# A nanobody against a glycerophosphodiester phosphodiesterase

The nanobody covered a patch of loops, strands and helix ends on a glycerophosphodiester phosphodiesterase from Sphingomonadaceae. This surface offered prolines and leucines for nonpolar contact, exposed backbone for hydrogen bonds, and charges of both signs. All structures and binding effects described here were computed, and none was measured.

Target sequence: MGPLGGGRSQRLIDIIGKSAYLQRAPFAIQSFEVANLRALRGRIGAYPNIQLAQLIGDPAQMPADVQAAGNKRFYRDMLTPAGLSEIASYADYLAPHVRMIIPVDEDQRLTKPTGLVDAAHAAGLLVSIWTFRPENQFLAADFRSDKGVSARNEEGSIAEMQRYLATGVDAIFTDDPALGRRAIS

Starting nanobody: QVQLQESGGGSVQAGGSLKLSCAASGRTFRFSVIGWFRQAPGQDREFVATIRFSGRAYYADSVKGRFTISRDNAKNTGYLQMNSLKPEDTAVYYCAASTSPTAVDPDEFGYWGQGTQVTVSS

Here is the predicted structure of the unmutated complex.
Amino acid sequence: MGPLGGGRSQRLIDIIGKSAYLQRAPFAIQSFEVANLRALRGRIGAYPNIQLAQLIGDPAQMPADVQAAGNKRFYRDMLTPAGLSEIASYADYLAPHVRMIIPVDEDQRLTKPTGLVDAAHAAGLLVSIWTFRPENQFLAADFRSDKGVSARNEEGSIAEMQRYLATGVDAIFTDDPALGRRAIS
Amino acid sequence: QVQLQESGGGSVQAGGSLKLSCAASGRTFRFSVIGWFRQAPGQDREFVATIRFSGRAYYADSVKGRFTISRDNAKNTGYLQMNSLKPEDTAVYYCAASTSPTAVDPDEFGYWGQGTQVTVSS
Repeated sequence: MGPLGGGRSQRLIDIIGKSAYLQRAPFAIQSFEVANLRALRGRIGAYPNIQLAQLIGDPAQMPADVQAAGNKRFYRDMLTPAGLSEIASYADYLAPHVRMIIPVDEDQRLTKPTGLVDAAHAAGLLVSIWTFRPENQFLAADFRSDKGVSARNEEGSIAEMQRYLATGVDAIFTDDPALGRRAIS
Repeated sequence: QVQLQESGGGSVQAGGSLKLSCAASGRTFRFSVIGWFRQAPGQDREFVATIRFSGRAYYADSVKGRFTISRDNAKNTGYLQMNSLKPEDTAVYYCAASTSPTAVDPDEFGYWGQGTQVTVSS
């Protein structure tokens, strides 16, 4: 067990065990690492209100704990059918970056969906995607206004979120919850 | 509108087994949580078991080891295998479902069946 995974997980479990609110309130614990989520799953069995989410980073990179252990298992290897089944054994959500669901082309425009949502669902994983931000620099070019990279485009942000929701994702993470609520209404 | 329909209830001798099923009809949603609750006459509705989309299951202490909840995500159907039944298990069993992945208490479930009677005689 890595130094960060074991100690942090047990401290979190201790805090949950002392709080009636945390034993009942819905929340999710998410991580880019694998080992801490596996350890948490074994320790949170008594708390059905808690969800675990496997964050997925750059497909060409490894989770930091995997790399530190000297293993060669990239995020892309975790997205195969076998990889997804393994994630489902300890996590409730797959949490990929939005461009893993709908990639962009060289001009930053949305292309066809990758099919990852369907693959995750077939493995028993719900899908949550991150992170929507309303400033033009974070939008696909299809949804940008002409008012500069730092300008907010609320209508464009809502439209882009709706394009992703149409793929069947189960949740979206956004830095602007009000826009997120408008996109799902 | 979505309606849940329980089946598989009935009468059985103590020590026996029953398998309950819960099927959704009408417009289909992906249920994040499927659950079973039960209510004996004059008692409050009691949690029995829930199962998440991943297949991870949670049980009331009174049924742990004897009951097994399962689900078929492709059919949007839940099941409750009840073994080693006791007279104390006699109740109306209700299937419940939620699109919220954090549903725990009965008031967090938006979809309910009409209930099916399970009677366990000595």

Numbering runs sequentially along each chain and follows no antibody scheme. The binder's CDR1 lay by target His121 and Asp170, its CDR2 spanned target Arg41, Pro48, Asp92 and Gly124 to Leu126, and its CDR3 reached target Arg24, Pro26, Gln51 and Tyr93. Each candidate was made from the current lead, the best binder up to that point.

## 1. Arg56Ile and Asp105Trp

In CDR2, Arg56 formed a salt bridge with target Asp92 and hydrogen-bonded to the backbone of Ala88 and Ser89, despite lying against the target's like-charged Arg41. In CDR3, Asp105 paired with target Arg24. Together the replacements appeared to impair predicted binding. No reliable pose emerged, possibly because both salt bridges had been removed.

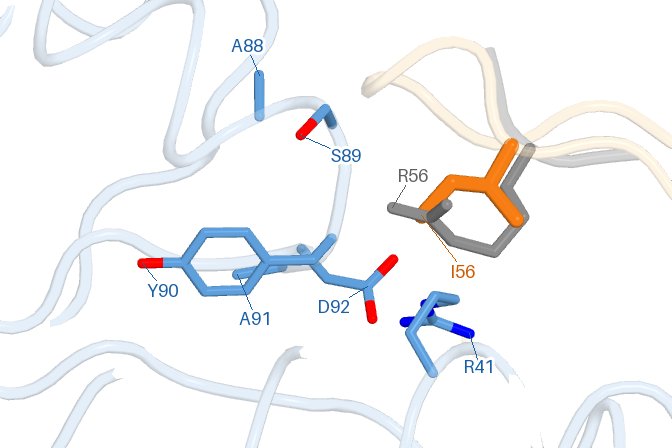
Arg56Ile near target Arg41, Ala88, Ser89 and Asp92, with the old side chain gray, the new one orange and target residues blue. Only one of the repeated predictions is pictured each time, with dashes for its possible hydrogen bonds; some don't hold up in repeat predictions, and the text doesn't count them.

## 2. Tyr58Leu

Tyr58 in CDR2 rested on target Pro48 and hydrogen-bonded to Arg41. Against the current lead, Tyr58Leu was predicted to be weaker. Its placement was uncertain, but aromatic faces stack well on proline, and a branched leucine probably made a poorer partner.

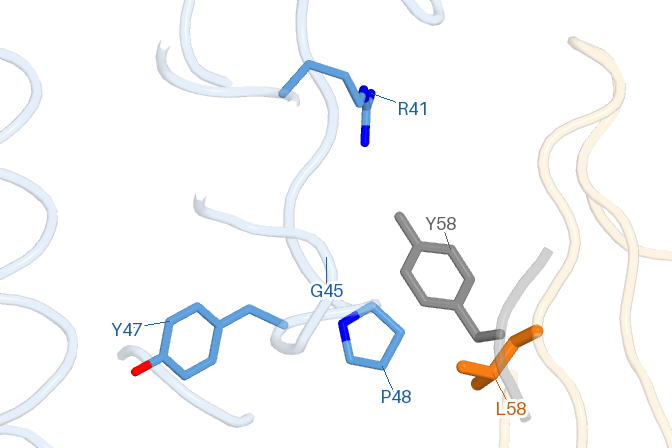
Tyr58Leu beside target Arg41 and Pro48.

## 3. Phe53Ala

Phe53 in CDR2 nestled against target His121, Gly124, Leu125 and Leu126. Bearing Phe53Ala, the binder was predicted to bind far less strongly. It found no convincing position, which suggested that the ring was an anchor a methyl group could not replace. The starting design remained the current lead.

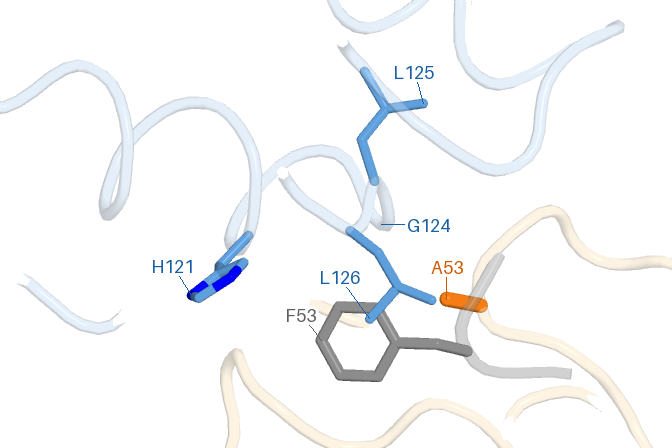
Phe53Ala with target His121, Gly124, Leu125 and Leu126.

## 4. Arg52Lys

Arg52 in CDR2 lay against target Pro48 and hydrogen-bonded to its backbone. With Arg52Lys, predicted binding got better, and this candidate became the current lead. Lysine kept the positive charge and the same interactions, so the contacts did not explain the gain.

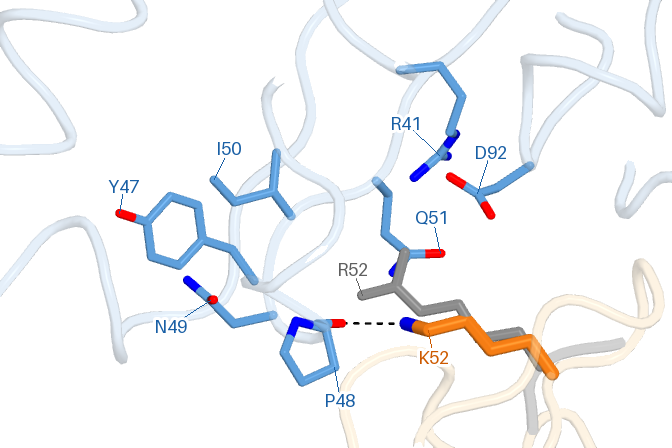
Arg52Lys among target Pro48, Asn49, Ile50 and Asp92.

## 5. Pro101Phe and Thr102Ala

In CDR3, Pro101 touched target Gln51 and Tyr93, while Thr102 touched target Pro26, Asn49 and Gln51. The double variant's computed affinity increased, and both replacements were carried forward.

Phe101 spread across target Asn49, Ile50, Gln51 and Asp92, and Ala102 stayed on target Pro26 and Asn49. A broad ring beside a smaller neighbour may have fitted this surface better, although their contributions were not separated here.

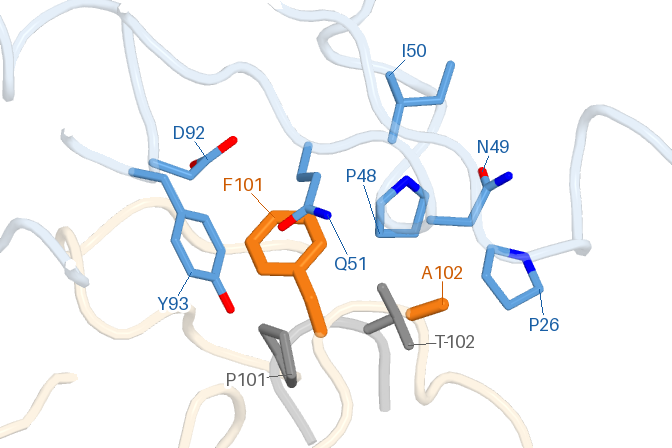
Pro101Phe and Thr102Ala with target Pro26, Asn49, Gln51 and Tyr93.

## 6. Phe101Arg and Ala102Thr

Phe101 lay along target Asn49 to Gln51 and Asp92, with Ala102 on target Pro26 and Asn49. Introducing arginine and restoring threonine appeared to impair modelled binding severely, and no dependable pose remained. Earlier leads had accommodated threonine, so the exchange of a ring for a flexible charge was the likelier cause.

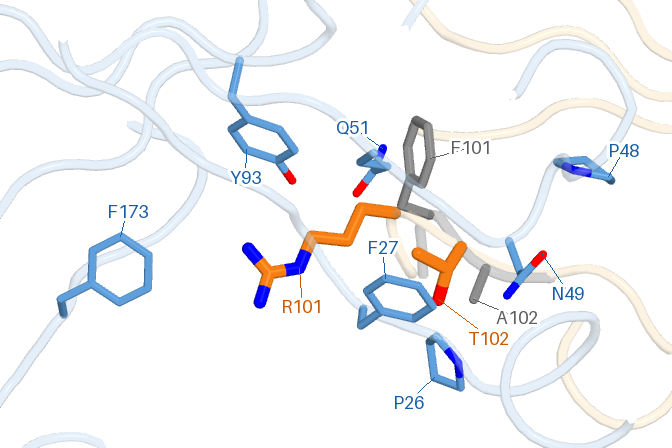
Phe101Arg and Ala102Thr near target Pro26, Asn49, Gln51 and Tyr93.

## 7. Phe53Ile and Phe101Tyr

Phe53 covered target His121 and Gly124 to Leu126, and Phe101 covered the target around Ile50 and Asp92. Compared with the current lead, this pair of replacements came out far weaker in prediction. The complex was poorly defined. Isoleucine lacks a flat face and tyrosine adds a hydroxyl that is costly to bury, so either could have been responsible.

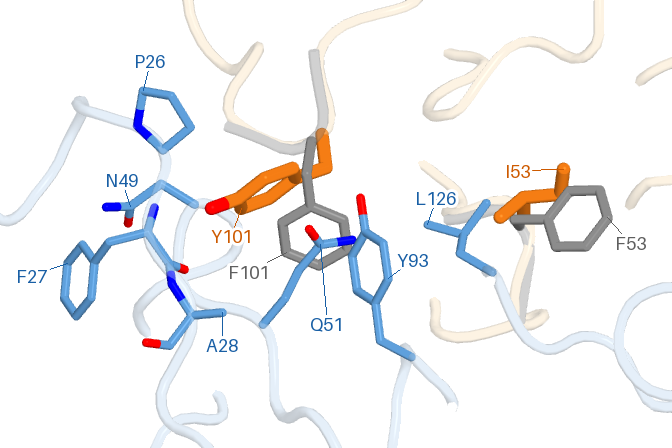
Phe101Tyr and Phe53Ile with target Pro26, Gln51, Tyr93 and Leu126.

## 8. Arg30Asn and Ser54Gln

Arg30 in CDR1 formed a salt bridge with target Asp170 and hydrogen-bonded to His121 and the Gly168 backbone. Ser54 in CDR2 only grazed target Ala91, Asp92 and Gly124. Carrying both replacements, the binder was expected to bind much less strongly.

Asn30 hydrogen-bonded to target His121 and Asp170, and Gln54 to target Asp92. However, the salt bridge and Gly168 bond were gone, and binder Arg56 lost its bond to the target's Ala88 backbone. The neutral amides apparently could not make up for those losses.

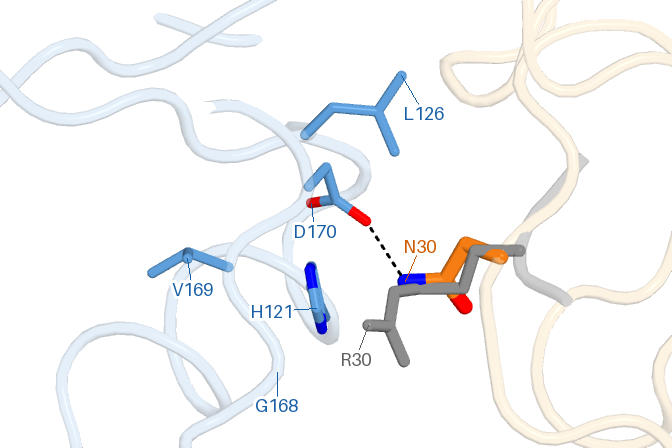
Arg30Asn beside target His121, Gly168 and Asp170.

## 9. Ser32Pro and Tyr58Trp

Ser32 in CDR1 skimmed target Tyr93 and Leu126, and Tyr58 by now touched only target Pro48. With proline and tryptophan in their places, computed binding got better, and both were kept.

Pro32 settled against target Leu126. Trp58 stayed on target Pro48 and added a hydrogen bond to the Gly45 backbone, as suits an indole with its broad face and NH donor. Either change, or both, may have supplied the gain.

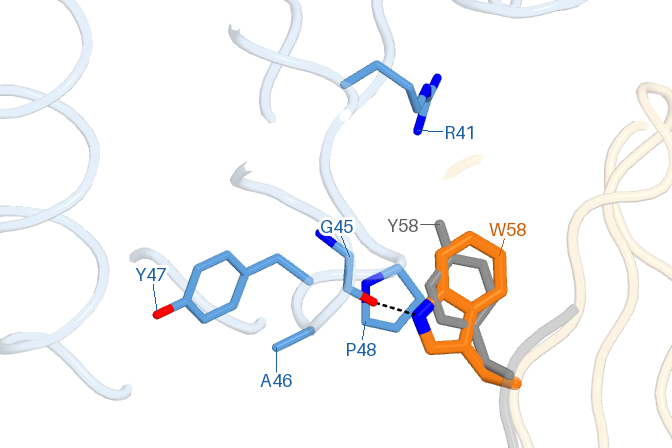
Tyr58Trp with target Gly45 and Pro48.

## 10. Phe53Arg and Ala102Thr

Phe53 still sat on target His121 and Gly124 to Leu126, and Ala102 on target Pro26 and Asn49. This variant's predicted affinity decreased sharply, and it could not be placed with confidence. A charge on that largely nonpolar patch around target Leu125 was a plausible cause, though the threonine may have contributed.

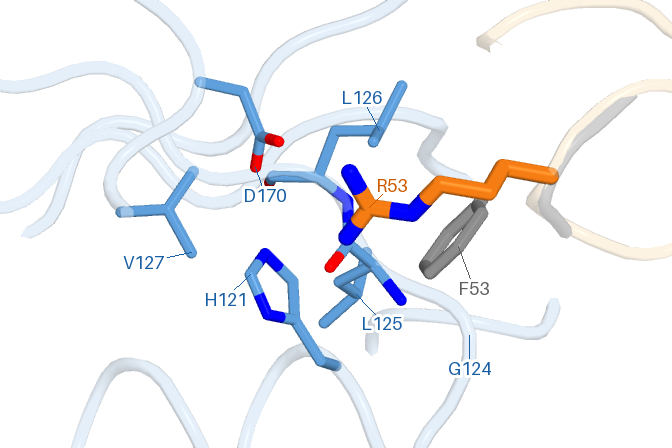
Phe53Arg, laid onto the earlier design's pose, with target His121, Leu125, Leu126 and Asp170.

## 11. Arg56Ile and Phe101Arg

Arg56 paired with target Asp92, leaned on Arg41 and Tyr90, and bonded to the backbone of Ala88, Ser89 and Ala91. Phe101 touched target Ile50, Gln51 and Asp92. The replacements appeared to impair predicted binding greatly.

The binder shifted. Ile56 retained only target Arg41, Arg101 turned to target Pro26, and Ala102 left it. Binder Lys52 traded its backbone bond from target Pro48 to Ile50 and approached the positive Arg41. Both original side chains had probably helped hold the loops in register.

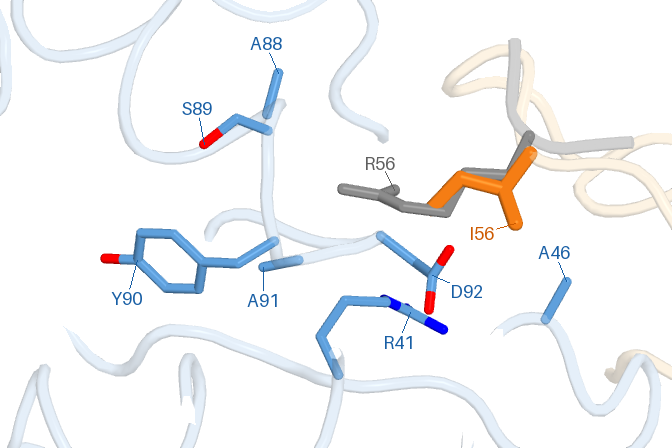
Arg56Ile with target Arg41 and Ala88 to Asp92.

## 12. Ser54Leu

Ser54 made only glancing contact with target Asp92 and Gly124. Set against the current lead, Ser54Leu was computed to be far weaker. There was no trustworthy pose to inspect, but the likely trouble was space, since a residue that scarcely touches the target can still lack room to grow.

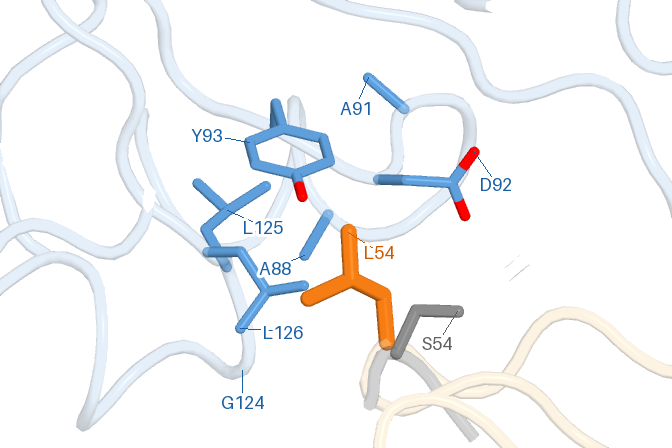
Ser54Leu near target Asp92 and Gly124.

## 13. Ser54Gly and Val104His

Ser54 brushed target Asp92 and Gly124, while Val104 in CDR3 rested on target Pro48. Bearing glycine and histidine, the binder was predicted to bind more strongly, and it became the current lead.

Gly54 just reached target Gly124, and His104 remained on target Pro48. No new contact explained the result. Reduced crowding at position 54 would fit the glutamine and leucine candidates, but histidine could equally have helped.

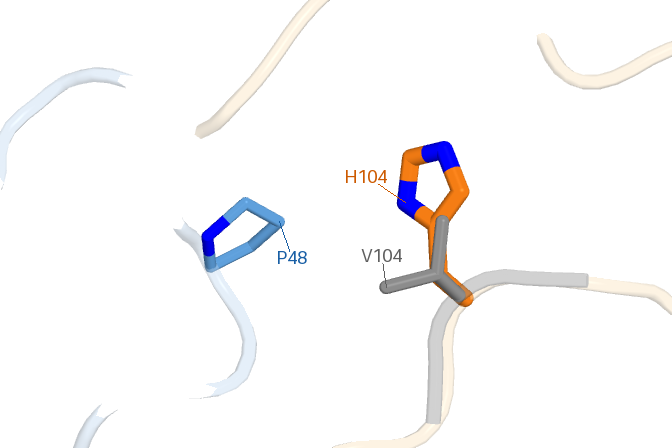
Val104His beside target Pro48.

## 14. Gly54Glu and Asp105Thr

Gly54 lay at the edge of target Gly124, and Asp105 held its salt bridge with target Arg24. For this pair of replacements, modelled binding got much worse, and the pose was unresolved. Glutamate may have brought both bulk and negative charge too near target Asp92, though the threonine's share was unknown.

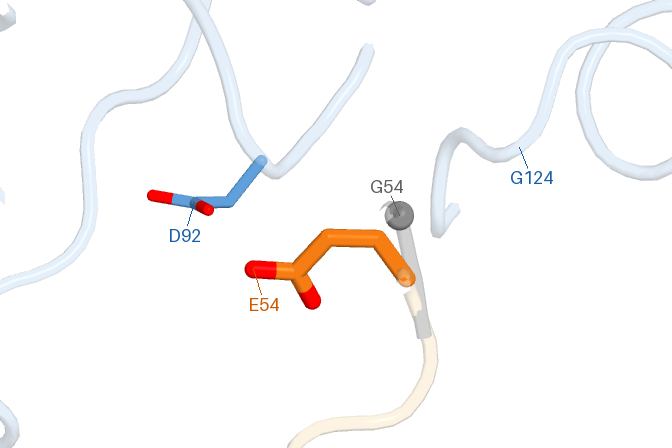
Gly54Glu with target Asp92 and Gly124.

## 15. Asp105Gln

Asp105, still paired with target Arg24, was now replaced alone. The Asp105Gln variant's predicted affinity increased, and the replacement was kept.

Gln105 hardly met target Arg24, but binder Asp107 took over the salt bridge, and Phe101 gained contact with target Leu126. Removing a charge from this acidic loop may have let CDR3 settle better while Arg24 kept a partner.

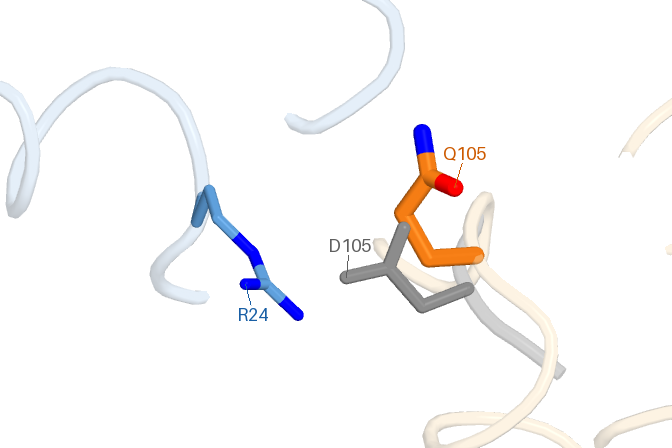
Asp105Gln beside target Arg24.

## 16. Phe101Val

Phe101 now lay across target Ile50, Gln51, Asp92, Tyr93 and Leu126. Phe101Val appeared to impair computed binding severely and was not kept.

Valine touched target Gln51 and Tyr93 but missed Ile50, Asp92 and Leu126. Both its backbone and binder Lys52 gained hydrogen bonds to target Gln51, which seemingly could not compensate for losing the ring's reach.

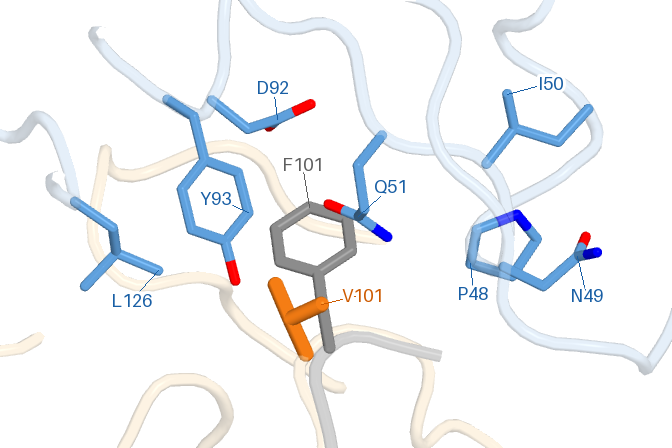
Phe101Val among target Ile50, Gln51, Asp92, Tyr93 and Leu126.

## The final design and what the target wants

Candidate 15 was the best overall, with predicted binding far better than the start. It carried Ser32Pro, Arg52Lys, Ser54Gly, Tyr58Trp, Pro101Phe, Thr102Ala, Val104His and Asp105Gln, and its interface was modelled with confidence.

Final nanobody: QVQLQESGGGSVQAGGSLKLSCAASGRTFRFPVIGWFRQAPGQDREFVATIKFGGRAWYADSVKGRFTISRDNAKNTGYLQMNSLKPEDTAVYYCAASTSFAAHQPDEFGYWGQGTQVTVSS

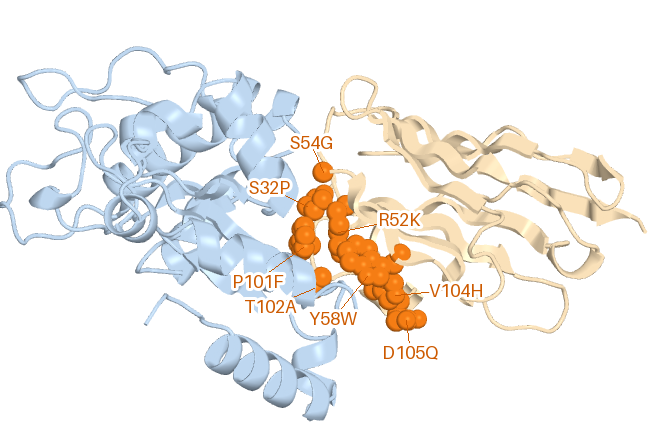
The whole final complex, with the target pale blue, the binder pale orange and side chains that differ from the start as orange spheres.

The predictions favored a binder built on aromatic contacts: Phe53 on target His121 and Gly124 to Leu126, Phe101 reaching from target Ile50 to Leu126, and a ring at position 58 over target Pro48. Single aliphatic replacements were unfavorable at all three, especially at 53 and 101.

Around these rings, the favored designs matched the target's charges. Binder Arg30 faced target Asp170 and binder Arg56 faced target Asp92, although neither arginine was replaced alone. Binder Asp107 and Glu108 paired with target Arg24, with glutamine preferred to aspartate at binder position 105. Lysine was preferred to arginine at 52. The binder's Pro32, Gly54, Trp58, Ala102 and His104 each arrived in a favorable pair, so their individual worth remained uncertain.

The predictions argued for keeping position 54 small, and against putting arginine in place of either phenylalanine or giving up a ring's broad contact for extra hydrogen bonds.